# Minibinder design against a Pseudonocardiaceae anti-sigma factor antagonist

Target, an anti-sigma factor antagonist from Pseudonocardiaceae: MRDTCVIALTTATIRTADRDGAAVVAVTGEIDMTNRGPVLALLTAELDQHPEALVIDLTKTDFFGTTGIRVLLETARHAADLGIDMAVATDQRAVLRPLRITELDESLNIHPTVQLALDAVQPAKEPSTT

Starting minibinder: MEEFRKEFRERFKEFLKENKDKKGKKLKLEIHFFLIDFLDEFMEDPDDEEYFDEYARVAVKIIKELLKEAN

The two are predicted to dock like this:
Amino acid sequence: MRDTCVIALTTATIRTADRDGAAVVAVTGEIDMTNRGPVLALLTAELDQHPEALVIDLTKTDFFGTTGIRVLLETARHAADLGIDMAVATDQRAVLRPLRITELDESLNIHPTVQLALDAVQPAKEPSTT
Amino acid sequence: MEEFRKEFRERFKEFLKENKDKKGKKLKLEIHFFLIDFLDEFMEDPDDEEYFDEYARVAVKIIKELLKEAN
């Protein structure tokens, strides 16, 4: 259903896309208390469609606090409950710093670009190589 | 900071008893939830990076110490 969808929230814009069965959810701006509910509901809804994988694209997120971290954790729990692989794409210091300090970066399958995150959760390319 | 260390240590020990049946990635995920929830509840301004960093580093150190002792 959702090749590309744009949802404007108070402090963030959310874009969703399908990449060969993986759901990619991109956040521009910041996740905060004003949009936490809608953001989490959106991520939950994407997972409930049973994509082959989920990539959360935070490459355009320039602020990340405990609210954003909780959204990632709740999404990761839901993905694990459904057996869906999840990765996070970011090279933003503002996102990486709190994740590194809490050592969440060791648990969240973090990659610097969306394509690298996709490669990590889509193993189909490996068997198709000659 | 001494109140934080004491309360965090006591609560994390209790958390470990309540989650003794969990292992691997499930336990690690629940530990992360505990950490973030505790920091959010304890801190007056979790958006202050210096304040967050100070408490988060102490909490992670305590987690590692207590997990090592629980072996």

All structures, and the effect of every sequence change, were inferred from computational predictions rather than measured.

## Binder helices 2 and 3 against target Leu73, Arg77 and Ile101

Taken as a set, the binder substitutions F33R/A56N/K64Y appeared to strongly disfavor predicted binding, so the starting design remained the baseline. Binder Phe33 had packed against target Leu73, Glu74 and Arg77, Ala56 had grazed target Ile101 and Thr102, and Lys64 had formed a salt bridge with target Glu103. The mutant could not be placed reliably on the target, leaving its contacts unknown.

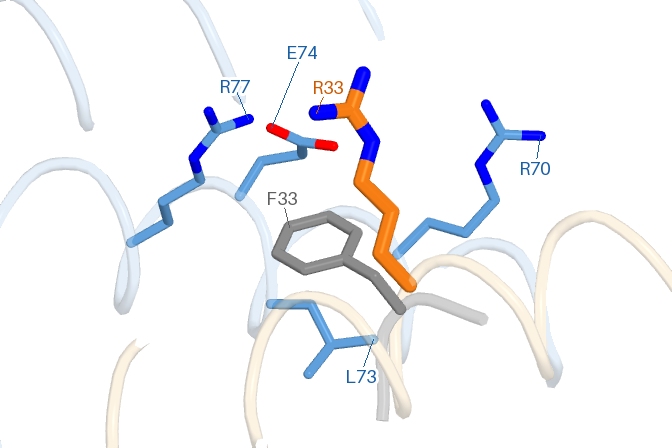
F33R beside target Arg70, Leu73, Glu74 and Arg77, with the old side chain gray, the new one orange and target residues blue. The close-ups each come from a single predicted structure, whose polar contacts are dashed; some don't hold up in repeat predictions, and the text doesn't count them.

For E30Q/L35Y/D47K/D53E, binding was expected to fall sharply, and the mutant was dropped. Binder Gln30 lost the salt bridge to target Arg77, and Lys47 left target Phe63, while Tyr35 and Glu53 kept their predecessors' contacts. Binder Asp37 also switched from target Arg70 to Arg77, approaching the like-charged Glu74. Disturbed charge pairing may have contributed.

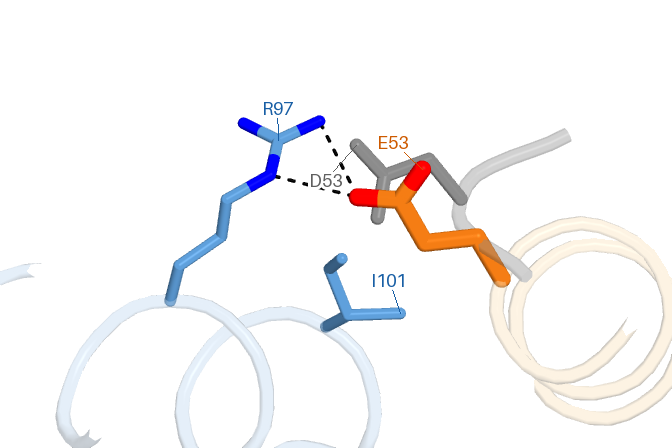
D53E with target Arg97 and Ile101.

With L29E/H32T/F33L, the predicted direction of binding was downward, and the baseline stood. Binder Glu29 traded packing against target Ala76 and Arg77 for a salt bridge to the latter. Binder Thr32 stayed against target Leu73 and Leu104 but lost histidine's hydrogen bond to target Ser107, and binder Leu33 made only light contact. The added charge pairing apparently did not repay these losses.

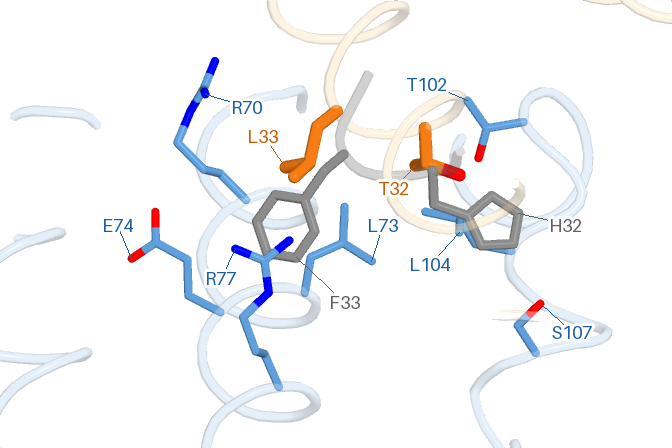
H32T/F33L among target residues including Leu73, Arg77, Leu104 and Ser107.

Owing to K28R/H32G/F33L/D40E, the modelled complex strengthened, and this mutant became the baseline. Binder Glu40 kept aspartate's hydrogen bond to target Thr66, added packing there and formed a salt bridge with target Arg70. Its longer reach may have outweighed the packing and hydrogen bond surrendered by binder Gly32. Binder Leu33 now rested on target Leu73 and Arg77, while Arg28 only brushed target Ser107. F33L had thus accompanied both a loss and a gain, leaving its own effect unresolved.

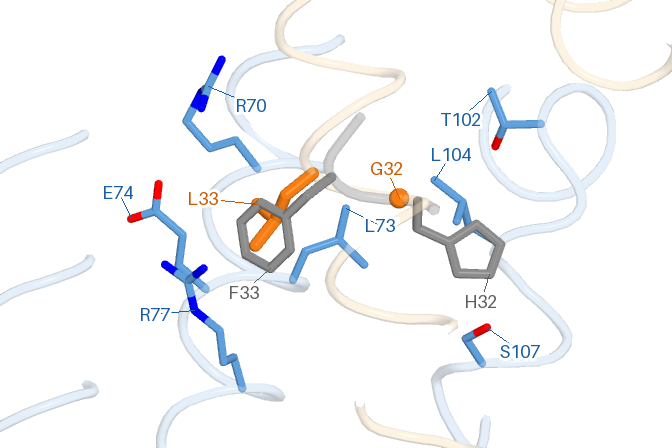
H32G/F33L among target residues including Leu73, Arg77, Leu104 and Ser107.

## Around target Ser107, Thr66 and Arg70

After K25L/D45P/D48L, the binder showed a predicted gain in affinity over the baseline, and all three substitutions were carried forward. None of the old side chains had touched the target consistently. Binder Leu25 now reached target Ser107 and Leu48 reached target Thr66, although binder Asp47 left target Phe63. Extra nonpolar packing is a plausible explanation. Binder Pro45 made no lasting contact, but an effect on backbone shape cannot be excluded.

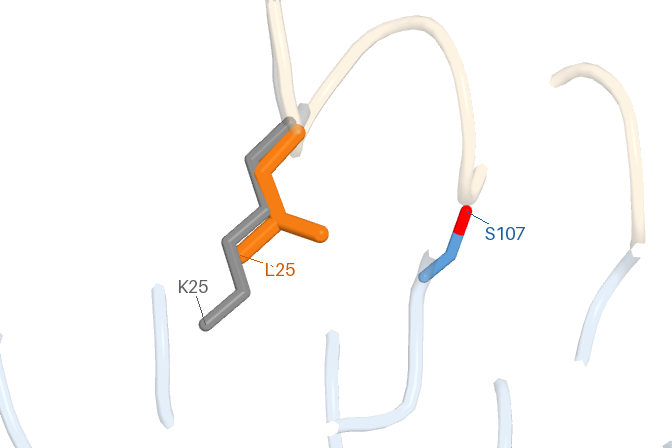
K25L with target Ser107.

Taken together, L25V/I36K/D53L appeared to disfavor predicted binding heavily and was discarded. Binder Ile36 had packed against target Thr66, Ile69 and Arg70. Lysine gained a hydrogen bond to the target backbone but brought a positive charge near target Arg36 and Arg70, probably a repulsive arrangement. Binder Leu53 exchanged the salt bridge to target Arg97 for packing, and the shorter Val25 scarcely reached target Ser107. Binder Glu40 and Leu48 also lost their hold on target Thr66.

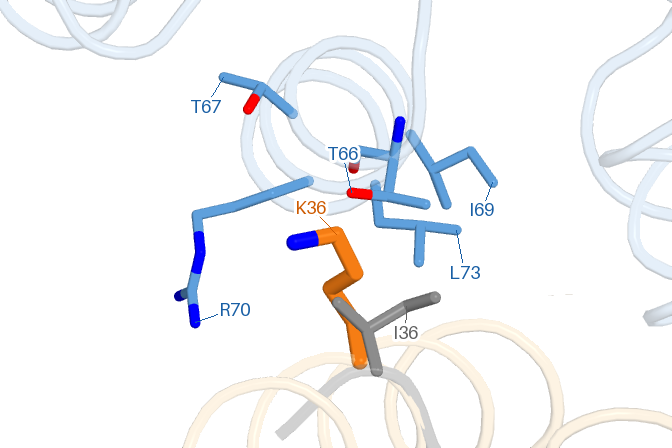
I36K with target Thr66, Thr67, Ile69, Arg70 and Leu73.

For L25M/D37S/E40L/L48R, binding was expected to fall, so the baseline was kept. Binder Asp37 and Glu40 had both formed salt bridges with target Arg70, which neither serine nor leucine could replace, though the leucine still packed there. Binder Met25 and Arg48 only skimmed their partners. Leaving the target arginine without these acids was a likely cost.

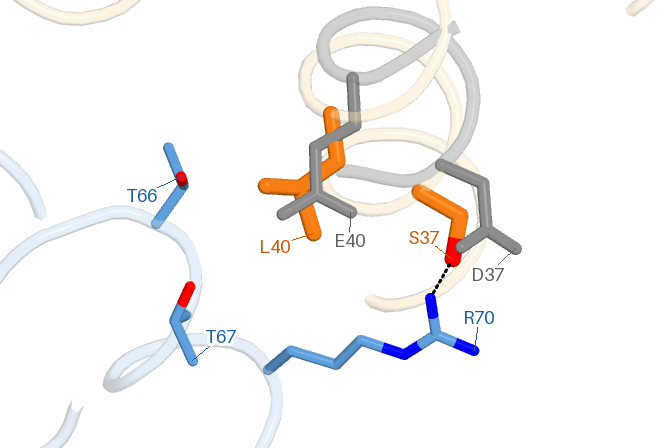
D37S/E40L with target Thr66, Thr67 and Arg70.

With I36V/L48A/E49K/R57M, predicted binding moved downward, and nothing was retained. Binder Val36 still met target Ile69 and Arg70, but both it and Ala48 lost their packing against target Thr66. Binder Met57 loosened the contact with target Ile101. New packing between binder Lys49 and target Phe63 seemingly could not compensate.

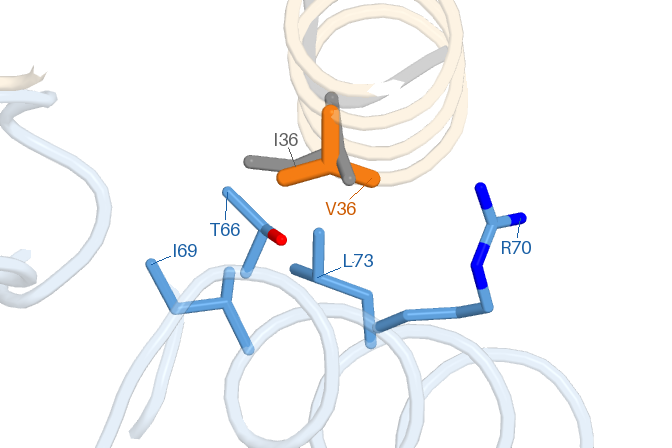
I36V with target Thr66, Ile69, Arg70 and Leu73.

## The target helix from Arg70 to Asp81

Owing to L33D/L35F/D37F, the modelled complex weakened greatly, and the baseline stood. Binder Asp33 gave up leucine's packing against target Leu73, Glu74 and Arg77. It paired with the arginine but sat close to the glutamate, suggesting that this mixed surface suited a nonpolar residue better than an acid. Binder Phe37 also forfeited the salt bridge to target Arg70, while Phe35 remained against target Thr102.

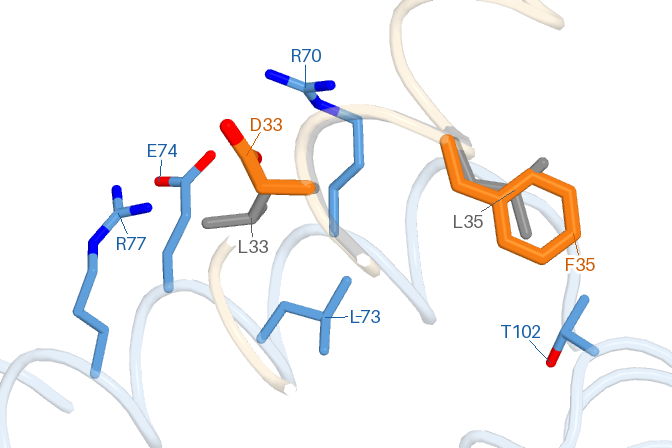
L33D/L35F with target Arg70, Leu73, Glu74, Arg77 and Thr102.

After L25Q/E30W/L48S, the binder showed a large predicted loss in affinity, and the mutant was set aside. Binder Trp30 lay against target Arg77 without glutamate's complementary charge, and binder Leu29 lost its packing against that arginine. Binder Ser48 no longer held target Thr66. A hydrogen bond from binder Gln25 to the backbone of target Ser107 was apparently too little in return.

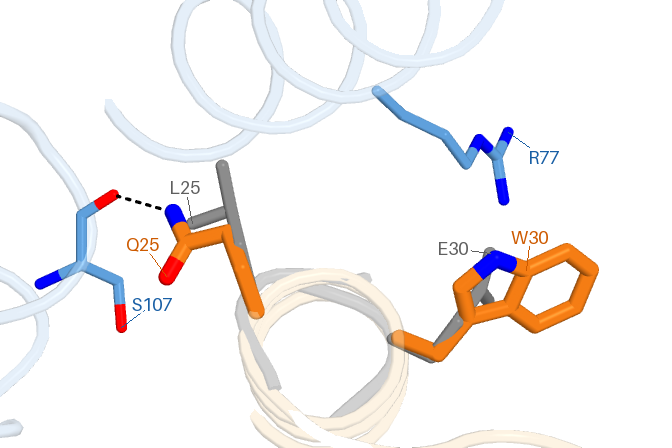
L25Q/E30W with target Arg77 and Ser107.

Taken as a group, K20S/K26P/P45K/A59G appeared to disfavor predicted binding and was not kept. Of the replaced binder residues, only Lys26 had steadily touched the target, packing against its Ala80 and pairing with its Asp81. Proline did neither and may also have disturbed helix 2. Elsewhere, binder Asp47 gained hydrogen bonds to target Thr66 as binder Leu48 lost its packing there.

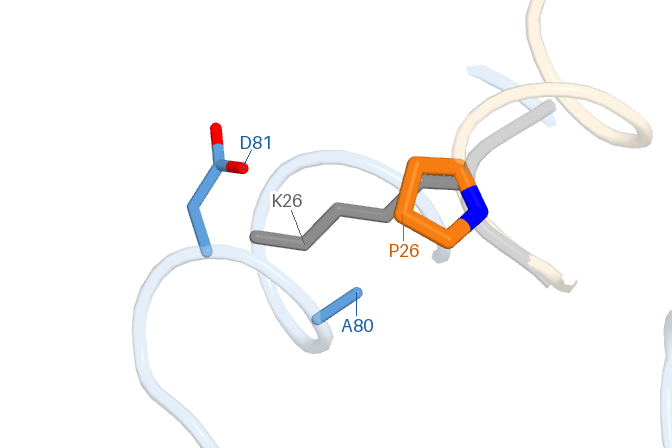
K26P with target Ala80 and Asp81.

For F12A/K26P/L33A, binding was expected to fall steeply, leaving the baseline unchanged. Binder Pro26 again lost target Ala80 and Asp81, Ala33 retained only a glancing contact with target Leu73, and Leu35 came away from target Thr102. Reduced packing may explain why the loss exceeded the previous one. Binder Phe12 lay outside the interface in helix 1, but removing its ring could have affected the fold.

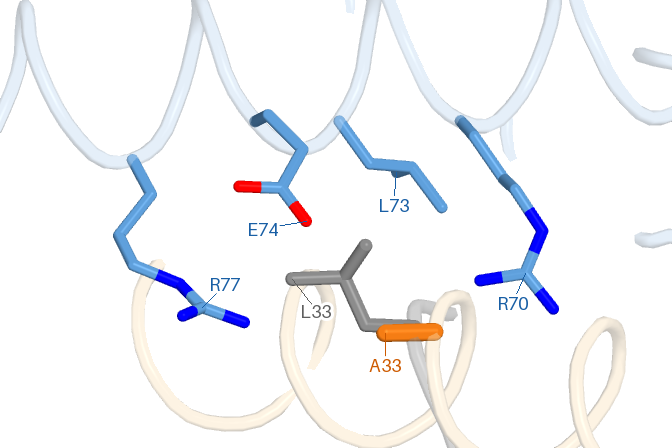
L33A with target Arg70, Leu73, Glu74 and Arg77.

## Around target Thr66, Pro98 and Thr102

With L35A/F52D/K64R, predicted binding moved sharply downward, and the mutant was dropped. Binder Phe52 had spanned target Thr66, Pro98 and Thr102, and binder Leu35 had also covered Thr102. Neither replacement held any contact, whereas binder Arg64 preserved the salt bridge to target Glu103. Lost nonpolar packing was the likeliest cause.

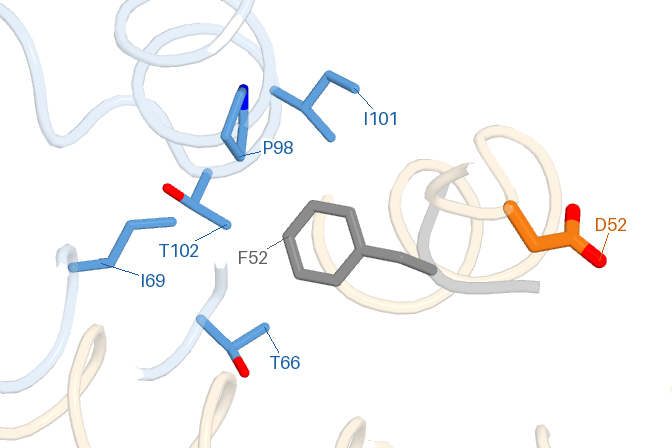
F52D with target Thr66, Ile69, Pro98, Ile101 and Thr102.

Owing to D37L/E40H/L48F, the complex was predicted to weaken, and the baseline stayed. Binder Leu37 packed against target Arg70, but both salt bridges to that arginine disappeared, and binder His40 lost the hydrogen bond to target Thr66. Binder Phe48 kept leucine's contact with that threonine. As with D37S/E40L, the result suggested that packing was a poor substitute for charge pairing here.

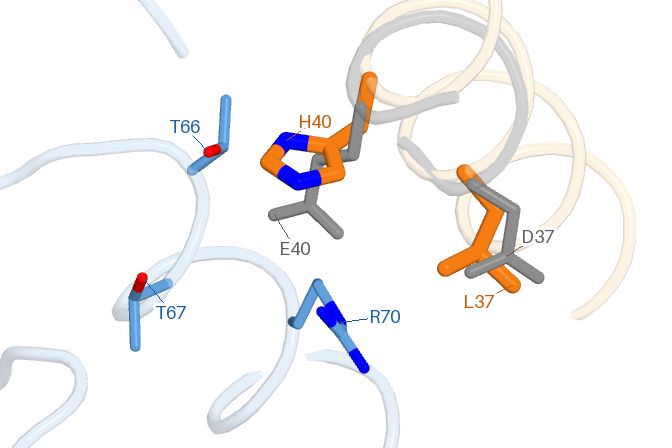
D37L/E40H with target Thr66, Thr67 and Arg70.

After K26A/L33Y/F52H/R57G, predicted affinity lay far below the baseline, and the mutant was discarded. Binder Tyr33 kept leucine's packing and added a hydrogen bond to the backbone of target Glu74, so the visible losses lay elsewhere. Binder Ala26 released target Ala80 and Asp81, His52 retained only a light touch on target Thr66, and Gly57 hardly met target Ile101.

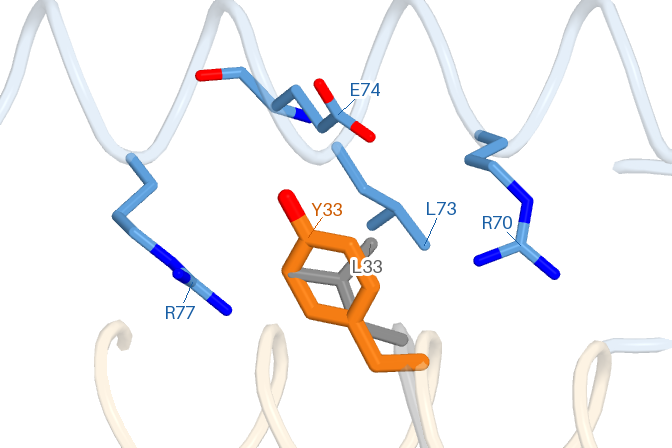
L33Y with target Arg70, Leu73, Glu74 and Arg77.

## The binder's periphery and the faces toward target Leu73 and Asp81

Taken together, K17E/K23R/Y51H appeared roughly binding-neutral in the prediction and was not adopted. These binder positions, in helix 1, a loop and helix 3, had no persistent target contact before or after, consistent with their tolerance of change.

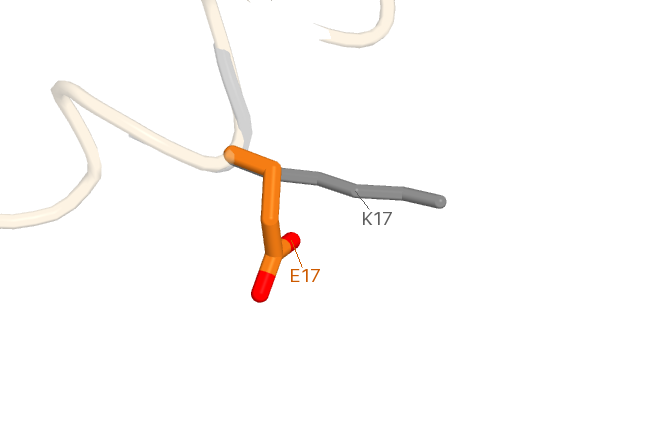
K17E, with no target residue close enough to be drawn.

For K26H/G32L/L33E/E49W, binding was expected to fall substantially, and the baseline held. Binder Leu32 gained packing against target Leu73, Thr102 and Leu104, as did binder Trp49 against target Phe63. However, binder Glu33 repeated the aspartate's pattern, exchanging packing for a salt bridge to target Arg77 beside the like-charged Glu74. Binder His26 offered target Asp81 a hydrogen bond in place of a salt bridge, and Leu25 left target Ser107. These changes presumably outweighed the added packing.

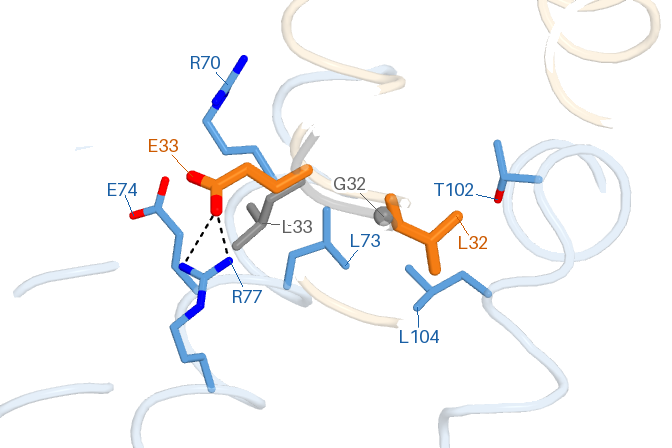
G32L/L33E among target residues including Leu73, Glu74, Arg77 and Leu104.

With K26P/P46Y/E49Q, predicted binding moved far downward, and the mutant was rejected. Binder Pro26 once more lost target Ala80 and Asp81, Gln49 lost a faint contact with target Phe63, and Leu48 left target Thr66. Binder position 46 had no regular partner before or after. The contacts did not fully explain the size of the loss.

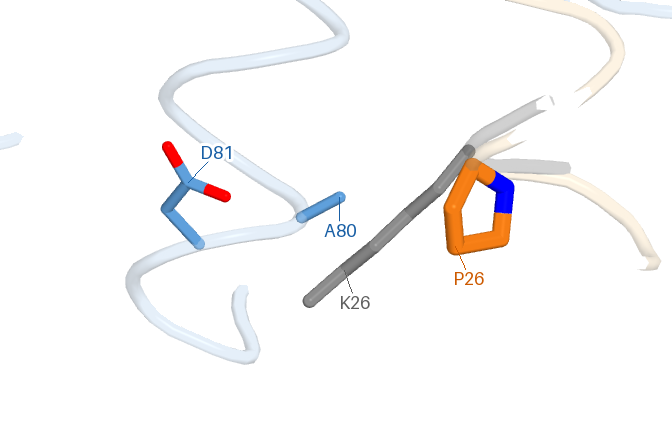
K26P beside target Ala80 and Asp81.

## The whole interface

The best design combined K28R/H32G/F33L/D40E with K25L/D45P/D48L. It was predicted to bind far better than the start, with a confidently modelled interface in which binder Arg28 also hydrogen-bonded to target Ser107.

Final sequence: MEEFRKEFRERFKEFLKENKDKKGLKLRLEIGLFLIDFLEEFMEPPDLEEYFDEYARVAVKIIKELLKEAN

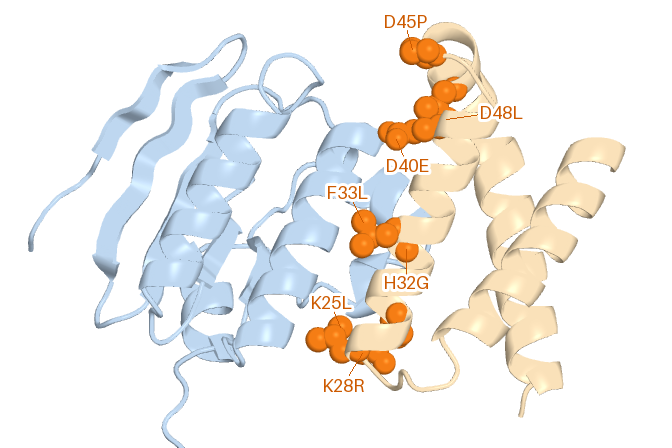
The final complex, with the target pale blue, the binder pale orange and side chains that differ from the start as orange spheres.

Every mutant carried several substitutions, so preferences at single positions remain inferences. The predictions favored a nonpolar center: binder Leu29 and Leu33 along target Leu73 to Arg77, Ile36 against target Ile69, Leu35 and Val60 against target Thr102, and Phe52 across target Thr66, Pro98 and Thr102. Leucines at binder positions 25 and 48 extended this packing, while glycine sufficed at 32.

Around that center, the predictions favored complementary charges. Binder Glu30 paired with target Arg77, binder Asp37 and Glu40 with target Arg70, and binder Asp53 with target Arg97. Binder Lys26 and Lys64 paired with target Asp81 and Glu103, respectively.

They disfavored mutants with a charged residue at binder position 33, lysine at 36, proline at 26, small or polar replacements for Leu48 or Phe52, or neutral replacements for the paired acids. New contacts generally did not rescue predicted binding when established packing or salt bridges were lost alongside them.